# A helical minibinder against a Gimesia HPF/RaiA protein

The starting design was a 93-residue minibinder that laid its second and third helices across the β-sheet of its target, an HPF/RaiA family ribosome-associated protein from Gimesia.

Target sequence: MMKEYKFELVASPKDCSSRAREFIETQWMNAVERVEDWIKAVSISLTDLNGPRGGLGKRCCIVVHSRTGSPIIVKETHEKATIAFRNAIKRTAHSLKRKVARKREYKRKRYLFDIDE

Starting design: MSFLELVEFFVNDEGNPALLGFEYAFSAFLKKIKDEELKSILRSIYIEFQFEVADLYESGASEEEIERLVIKVARIIDNAYDEYKRRNGSSSQ

A model of the two together, with the target as the first chain:
């Protein structure tokens, strides 16, 4: 099924297997299904914070460019990569849905204003 | 065409915000590169950039500050590309 927007997942193969890529894409598509028409572009970056420093944690960053205003940007860090990207997807989808809801409310208020005047 | 020039094309000629122009430029730039080691280096720079831009947004940075970071990282990518080509003498890109 074709996406109507640009979707990019950036990760090294060692940080994200082919199965993980497919799972992340499916999780994303499900999370934004009702608002996907408002998306222009999405990038998801997944990496291991431990590489150069040996610390603990997988990191996920999601950047969403919507039709409205500033981009939505979310970072998550967790010991497990699956939790990092699931949390990042959840927060991003929530923020996008709130932005869309505000836009729909503004359109409704403008309509009512025009009628009353 | 350098990476910075490609970013400027997507921003100035296509009218995209700096961050989105960077995203489009990166996708286009990597498509022309066949060397997997070079791609890996550039992807690492891109990922670090994404986390840096996220930090700036969290701190309330202006769009001007975001644009400065975009230009800075675009130059880092061009430098990394040129350094790689100089060290390896590759003719295949």
């Amino acid at each position: 099924m074709m996406k109507e927007y640009k979707f990019e997942l950036v990760a090294s193969p060692k940080d994200c297997s082919s199965r993980a890529r497919e799972f992340i894409e499916t999780q994303w598509m499900n999370a934004v299904e009702r608002v996907e028409d408002w998306i222009k572009a999405v990038s998801i970056s997944l990496t291991d914070l431990n590489g150069p420093r040996g610390g603990l944690g997988k990191r996920c960053c999601i950047v969403v460019h919507s039709r409205t205003g500033s981009p939505i940007i979310v970072k998550e860090t967790h010991e497990k990569a699956t939790i990092a990207f699931r949390n990042a997807i959840k927060r991003t989808a929530h923020s996008l849905k709130r932005k869309v809801a505000r836009k729909r409310e503004y359109k409704r208020k403008r309509y009512l204003f025009d009628i009353d005047e | 065409m350098s990476f910075l020039e490609l970013v400027e094309f997507f921003v100035n000629d296509e009218g995209n915000p700096a961050l989105l122009g960077f995203e489009y430029a990166f996708s286009a730039f990597l498509k022309k590169i066949k060397d997997e080691e070079l791609k890996s280096i550039l992807r690492s720079i891109y990922i670090e950039f994404q986390f840096e831009v996220a930090d700036l947004y969290e701190s309330g940075a202006s769009e001007e500050e975001i644009e400065r970071l975009v230009i800075k990282v675009a130059r880092i990518i061009d430098n990394a590309y040129d350094e790689y080509k100089r060290r390896n003498g590759s003719s295949s890109q």

On binder helix 2, Leu19 and Leu20 rested against target His65, while Tyr24 and Ser27 reached target Lys6. Along helix 3, Arg43, Tyr46 and Ile47 surrounded target Val10, Phe51 covered target Cys61 and its neighbours, and Asp55 and Glu58 formed salt bridges with target Lys75.

All structures and binding effects described here were computed rather than measured. Each mutant was made from, and compared with, the best design so far, called the reference.

## Contacts along both helices

With asparagine in place of Leu20, the binder's predicted hold on the target was far weaker. Leucine had lain against target Lys40 and His65, and the mutant could not be placed reliably. A short polar amide was probably a poor match for the lysine's hydrocarbon stem and the histidine ring.

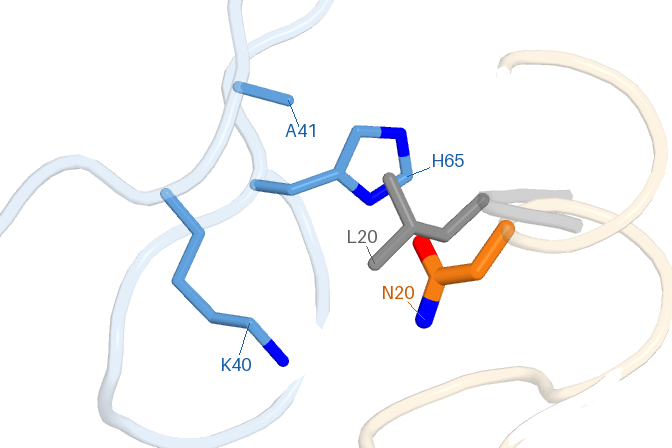
Asparagine (orange) in place of Leu20 (gray), overlaid on the earlier design's pose, with target Lys40, Ala41 and His65 (blue). Here and below, any dashes link polar atoms that lie close in one sampled model; the discussion ignores those that don't recur across predictions.

With aspartate in place of Ser40, predicted binding was stronger than for the reference. Serine had made no lasting contact, whereas aspartate grazed target Ser12 and Pro13. Its carboxylate may have offered the target serine a hydrogen-bond partner. This mutant became the reference.

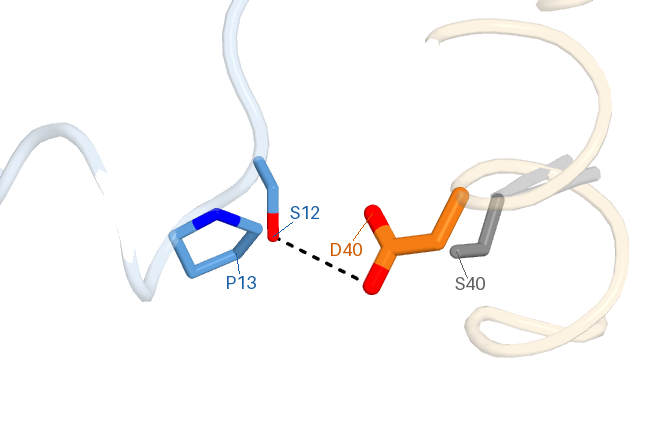
Aspartate in place of Ser40, with target Ser12 and Pro13.

The mutant with arginine in place of Glu58 was modelled as a severely compromised binder. Glutamate had paired with target Lys75, and no dependable arrangement of the complex emerged after the change. Reversing the charge presumably turned an attraction into a repulsion.

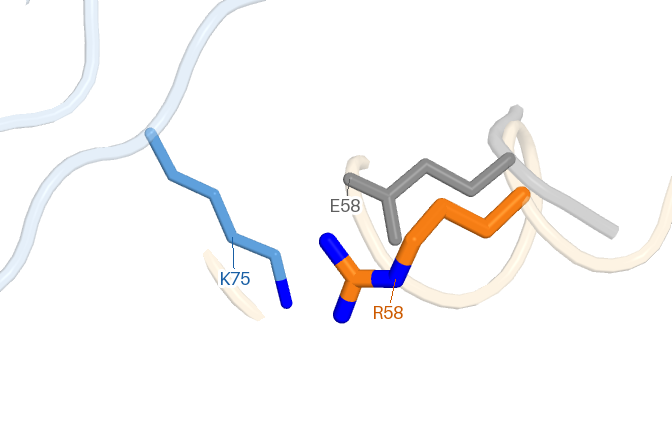
Arginine in place of Glu58, overlaid on the earlier design's pose, with target Lys75.

With glutamate in place of Leu20 and methionine in place of Tyr57, the computed hold was far weaker. The binder's position became uncertain. The pair put a charge where leucine had packed and removed the ring that had covered target Pro71 and Ile73, so either change could have been responsible.

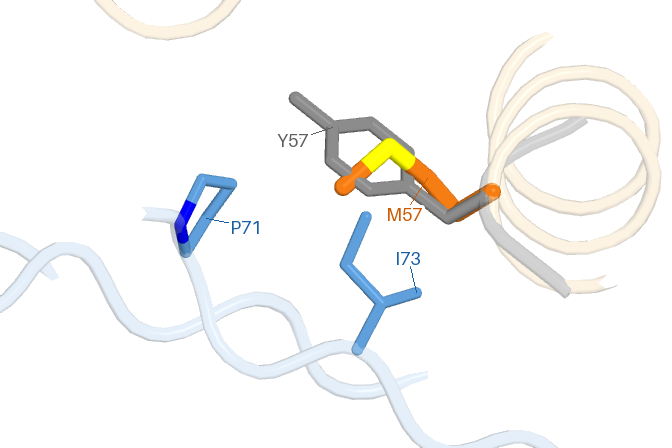
Methionine in place of Tyr57, overlaid on the earlier design's pose, with target Pro71 and Ile73.

With isoleucine in place of Leu19 and glycine in place of Arg43, predicted binding was weaker than for the reference. Isoleucine still met target His65, but glycine scarcely reached target Val10, where arginine had packed. Binder Tyr57 gained a hydrogen bond to the backbone of target Pro71, while binder Gln50 left target Cys61. Glycine, which lacks a side chain and destabilizes helices, seemed the likelier cause, though it was not tested alone.

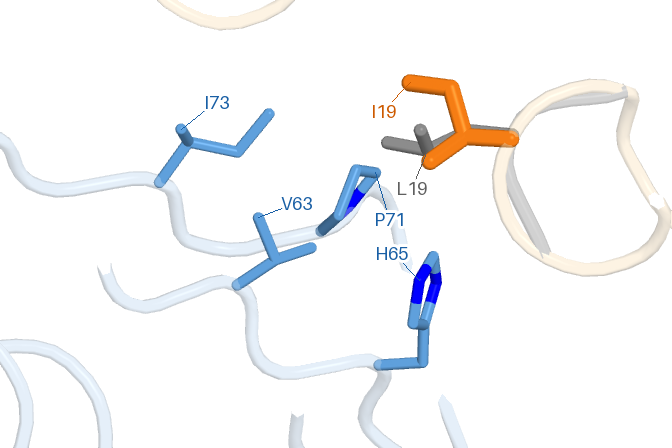
Isoleucine in place of Leu19, with target Val63, His65, Pro71 and Ile73.

## The face of helix 3

The mutant with valine in place of Glu58 was predicted to be a much poorer binder. Short, uncharged valine could not reproduce the salt bridge to target Lys75, and the binder found no well-defined seat. Valine's β-branching may also have suited the helix poorly.

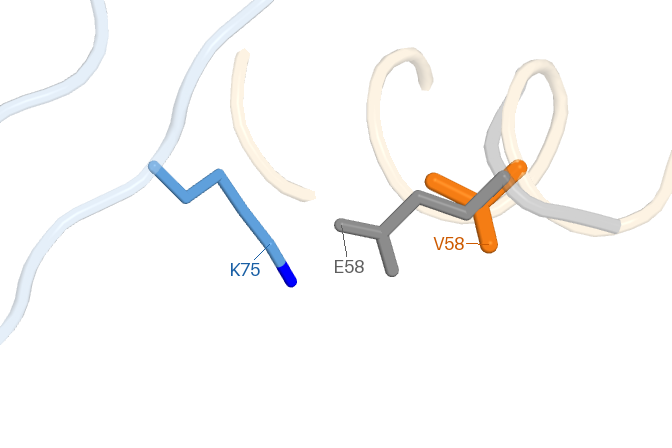
Valine in place of Glu58, with target Lys75.

With isoleucine in place of Tyr46, the modelled hold was weaker. Tyrosine had leaned on target Val10 and hydrogen-bonded to target Ser43, whereas isoleucine only brushed the valine. The shorter side chain apparently could not fill the space the ring had occupied.

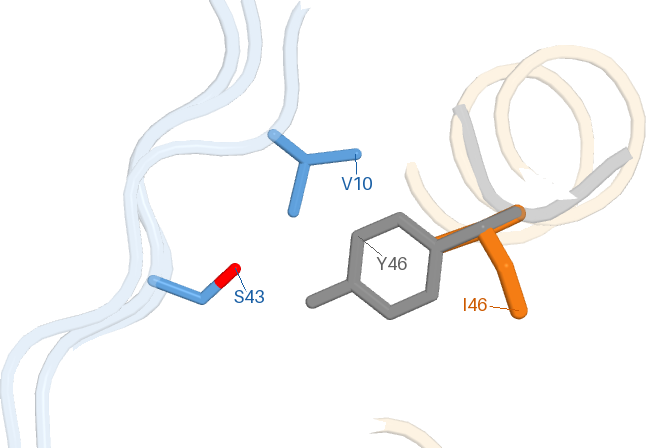
Isoleucine in place of Tyr46, with target Val10 and Ser43.

With tyrosine in place of Glu48, computed binding fell below that of the reference. Glutamate had formed a salt bridge with target Arg59. Tyrosine found no steady partner, and binder Phe51 lost contact with target Cys60, suggesting that the charge pair had helped seat this stretch of helix.

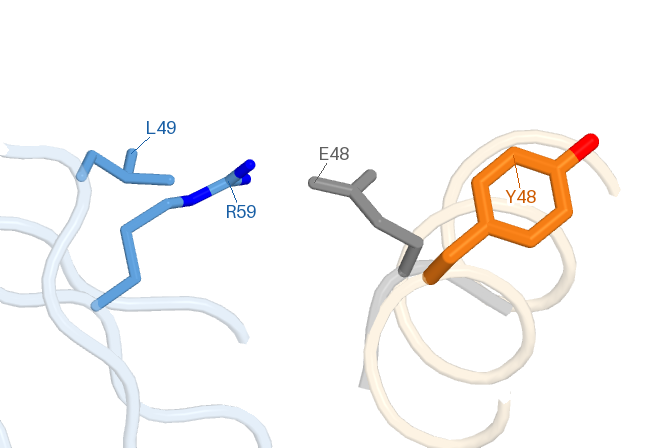
Tyrosine in place of Glu48, with target Leu49 and Arg59.

## Around target His65, Val10 and Lys75

The mutant with glutamine in place of Leu20 and phenylalanine in place of Tyr46 was modelled as a greatly weakened binder. Glutamine kept target His65 but lost Lys40; phenylalanine kept target Val10 but lacked the hydroxyl that had bonded to target Ser43. New packing of binder Glu23 on target Val63, and of binder Tyr24 on target Ala41, did not compensate. This mutant alone could not apportion the loss.

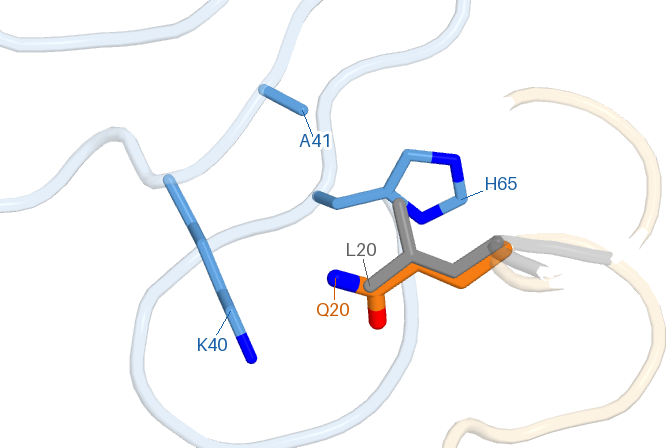
Glutamine in place of Leu20, with target Lys40, Ala41 and His65.

With glutamate in place of Arg43, the predicted hold was far weaker. Arginine had lain against target Val10, and the mutant had no trustworthy placement. Glutamate's shorter stem and opposite charge may both have mattered, but the lost packing did not fully explain so large an effect.

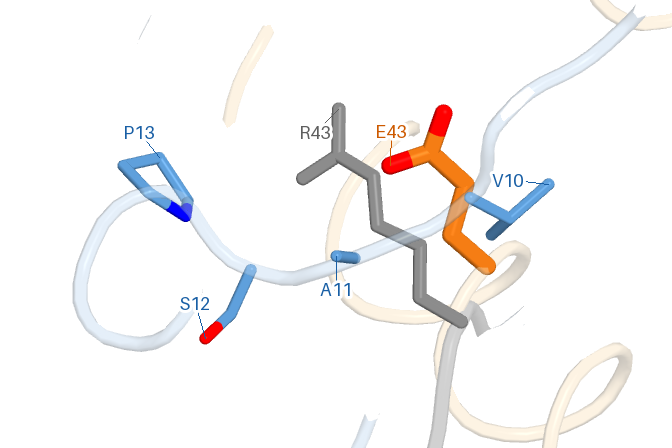
Glutamate in place of Arg43, with target Val10, Ala11, Ser12 and Pro13.

With methionine in place of Glu58, expected binding was far weaker than for the reference. The partner of target Lys75 was gone, and the complex was again ill defined. Methionine is long and favors helices, so the common fault of all three replacements was probably the missing negative charge.

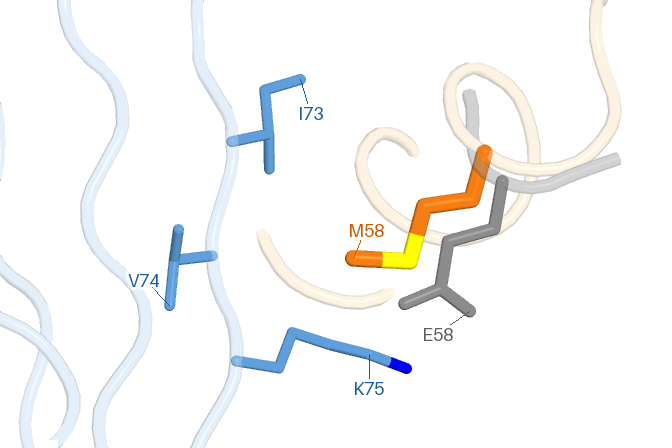
Methionine in place of Glu58, with target Ile73, Val74 and Lys75.

The mutant with lysine in place of Glu23 and isoleucine in place of Arg43 was predicted to be a compromised binder. Position 23 traded a hydrogen bond to target His65 for packing on target Ala41 and Ser43 and a hydrogen bond to the backbone of target Val42. Isoleucine kept target Val10 and added Ala11, while binder Gln50 lost its hydrogen bond to target Ser45. The new contacts apparently did not repay the losses, and neither mutation was isolated.

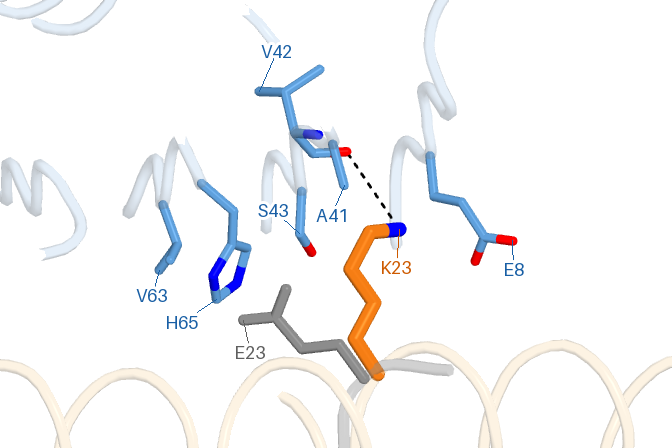
Lysine in place of Glu23, with target Glu8, Ala41, Val42, Ser43, Val63 and His65.

With alanine in place of Leu20, the computed hold was weaker. Alanine touched target His65 but fell short of Lys40. Binder Glu23, Tyr24 and Ser27 gained packing on target Val63, Ala41 and Glu8, respectively, but binder Glu58 lost its salt bridge. The penalty was milder than with asparagine, suggesting that this site tolerated a small nonpolar group better than a polar one.

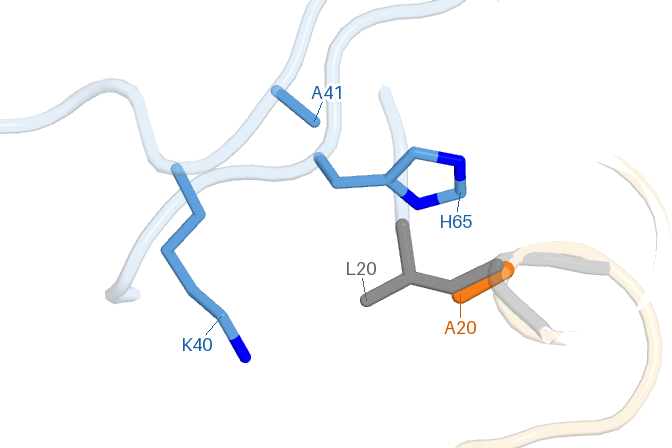
Alanine in place of Leu20, with target Lys40, Ala41 and His65.

## The margins of the interface

With valine in place of Glu36 and phenylalanine in place of Asp40, predicted binding was far weaker than for the reference. Position 36 made no persistent target contact before or after. Phenylalanine settled on target Ser12 without aspartate's light touch on Pro13, and binder Leu20 lost target Lys40. The bulky ring may have shifted the binder, or valine may have disturbed its helix.

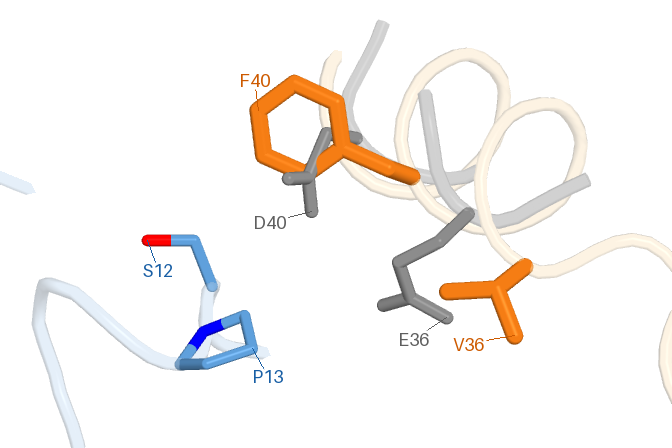
Phenylalanine in place of Asp40 and valine in place of Glu36, with target Ser12 and Pro13.

The mutant with tyrosine in place of Leu19 was modelled as a much poorer binder. Leucine had met target His65, and tyrosine also reached target Val63 and Pro71. Binder Glu23 gained a hydrogen bond to target Ser43 and binder Ala54 met target Ile73, but binder Phe51 left target Cys60. Despite the added contacts, the larger ring may have wedged the helices out of their better position.

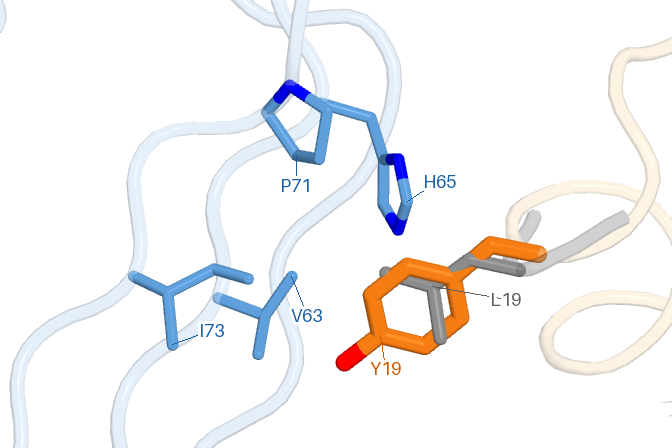
Tyrosine in place of Leu19, with target Val63, His65, Pro71 and Ile73.

With tyrosine in place of Asp55, the predicted hold was far weaker. The salt bridge from this position to target Lys75 disappeared, and the ring made no stable contact. Binder Leu20 also lost target Lys40, and binder Glu23 its hydrogen bond to target His65. Target Lys75 seemed to need both acidic partners.

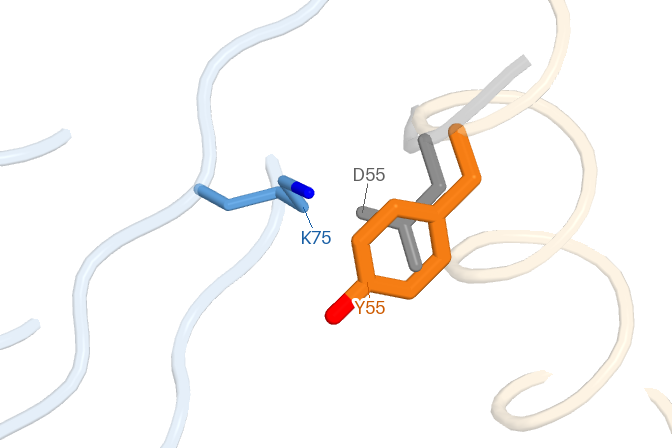
Tyrosine in place of Asp55, with target Lys75.

## Helix 2 and its neighbours

With methionine in place of Tyr24, computed binding was stronger than for the reference. Tyrosine had pressed against target Lys6, which methionine only skimmed, so the contacts did not explain the gain. A flexible side chain may simply have been easier to accommodate. This mutant, retaining Asp40, became the reference.

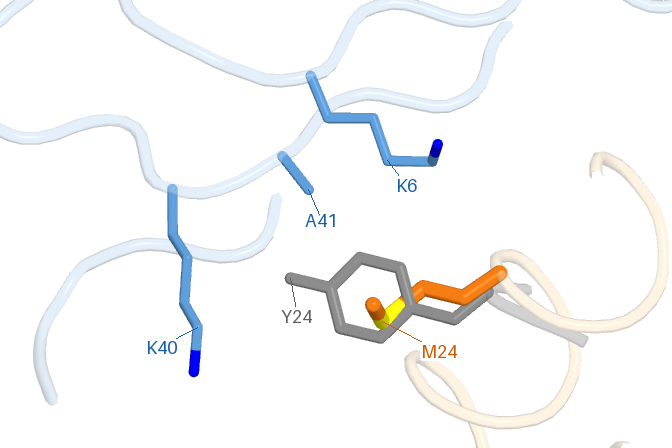
Methionine in place of Tyr24, with target Lys6, Lys40 and Ala41.

The mutant with leucine in place of Glu23 and phenylalanine in place of Tyr46 was predicted to be an improved binder and became the reference. Position 23 gave up its hydrogen bond and packing with target His65 to lie against target Glu8 and Ser43. Phenylalanine kept target Val10 without the bond to Ser43, and binder Phe26 joined it on the valine. Binder Asp40 and Gln50 lost hydrogen bonds to target Ser12 and Ser45, respectively, Gln50 left target Cys61, and binder Lys31 approached the like-charged target Lys6.

A more continuous nonpolar surface may have outweighed these costs, though neither mutation could be credited alone. Phenylalanine's acceptability here pointed to glutamine at position 20 as the likelier problem in their earlier pairing.

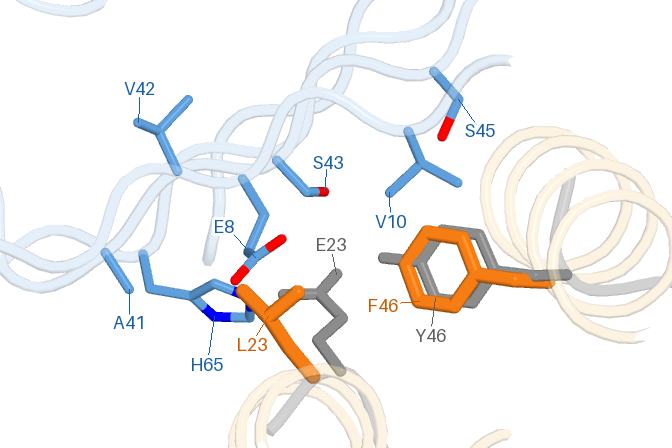
Leucine in place of Glu23 and phenylalanine in place of Tyr46, with target Glu8, Val10, Ala41, Val42, Ser43, Ser45 and His65.

With tyrosine in place of Leu19 and glutamine in place of Leu20, the modelled hold was far weaker. The leucines had together covered target His65 and Lys40, and without them no convincing complex emerged. Added bulk at one position and polarity at the other probably spoiled the fit, consistent with the earlier mutants.

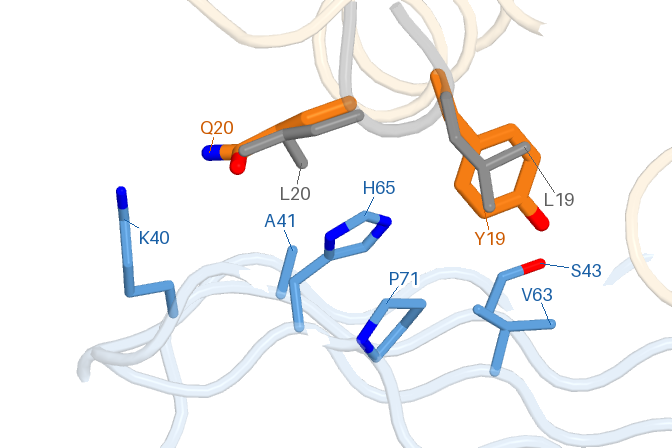
Tyrosine in place of Leu19 and glutamine in place of Leu20, with target Lys40, Ala41, Ser43, Val63, His65 and Pro71.

## The interface as a whole

The best design carried Leu23, Met24, Asp40 and Phe46. It was predicted to bind far better than the starting design, with a confidently modelled interface.

Final design: MSFLELVEFFVNDEGNPALLGFLMAFSAFLKKIKDEELKDILRSIFIEFQFEVADLYESGASEEEIERLVIKVARIIDNAYDEYKRRNGSSSQ

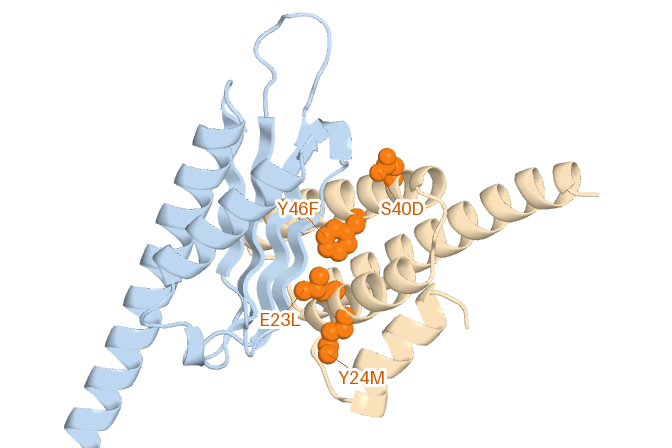
The final complex, with the target pale blue, the binder pale orange and side chains that differ from the start as orange spheres.

The predictions favored a nonpolar binding face bordered by acidic side chains. Binder Asp55 and Glu58, opposite target Lys75, were especially sensitive, and Glu48, opposite target Arg59, also helped. Leucine was preferred at binder positions 19 and 20, over target His65 and Lys40. Around target Val10, the preference was for arginine at binder position 43 and an aromatic ring at 46, with phenylalanine doing well alongside Leu23. Aspartate at 40 and methionine at 24 each brought a predicted gain. Binder Ser27, Ile47, Phe51 and Tyr57 remained in the interface, but their individual importance was untested.

The changes to avoid, according to the predictions, were removing the acids that faced target Lys75 and Arg59, making binder position 20 polar or small, placing a bulky ring at 19, reversing the charge at 43 and giving up the ring at 46.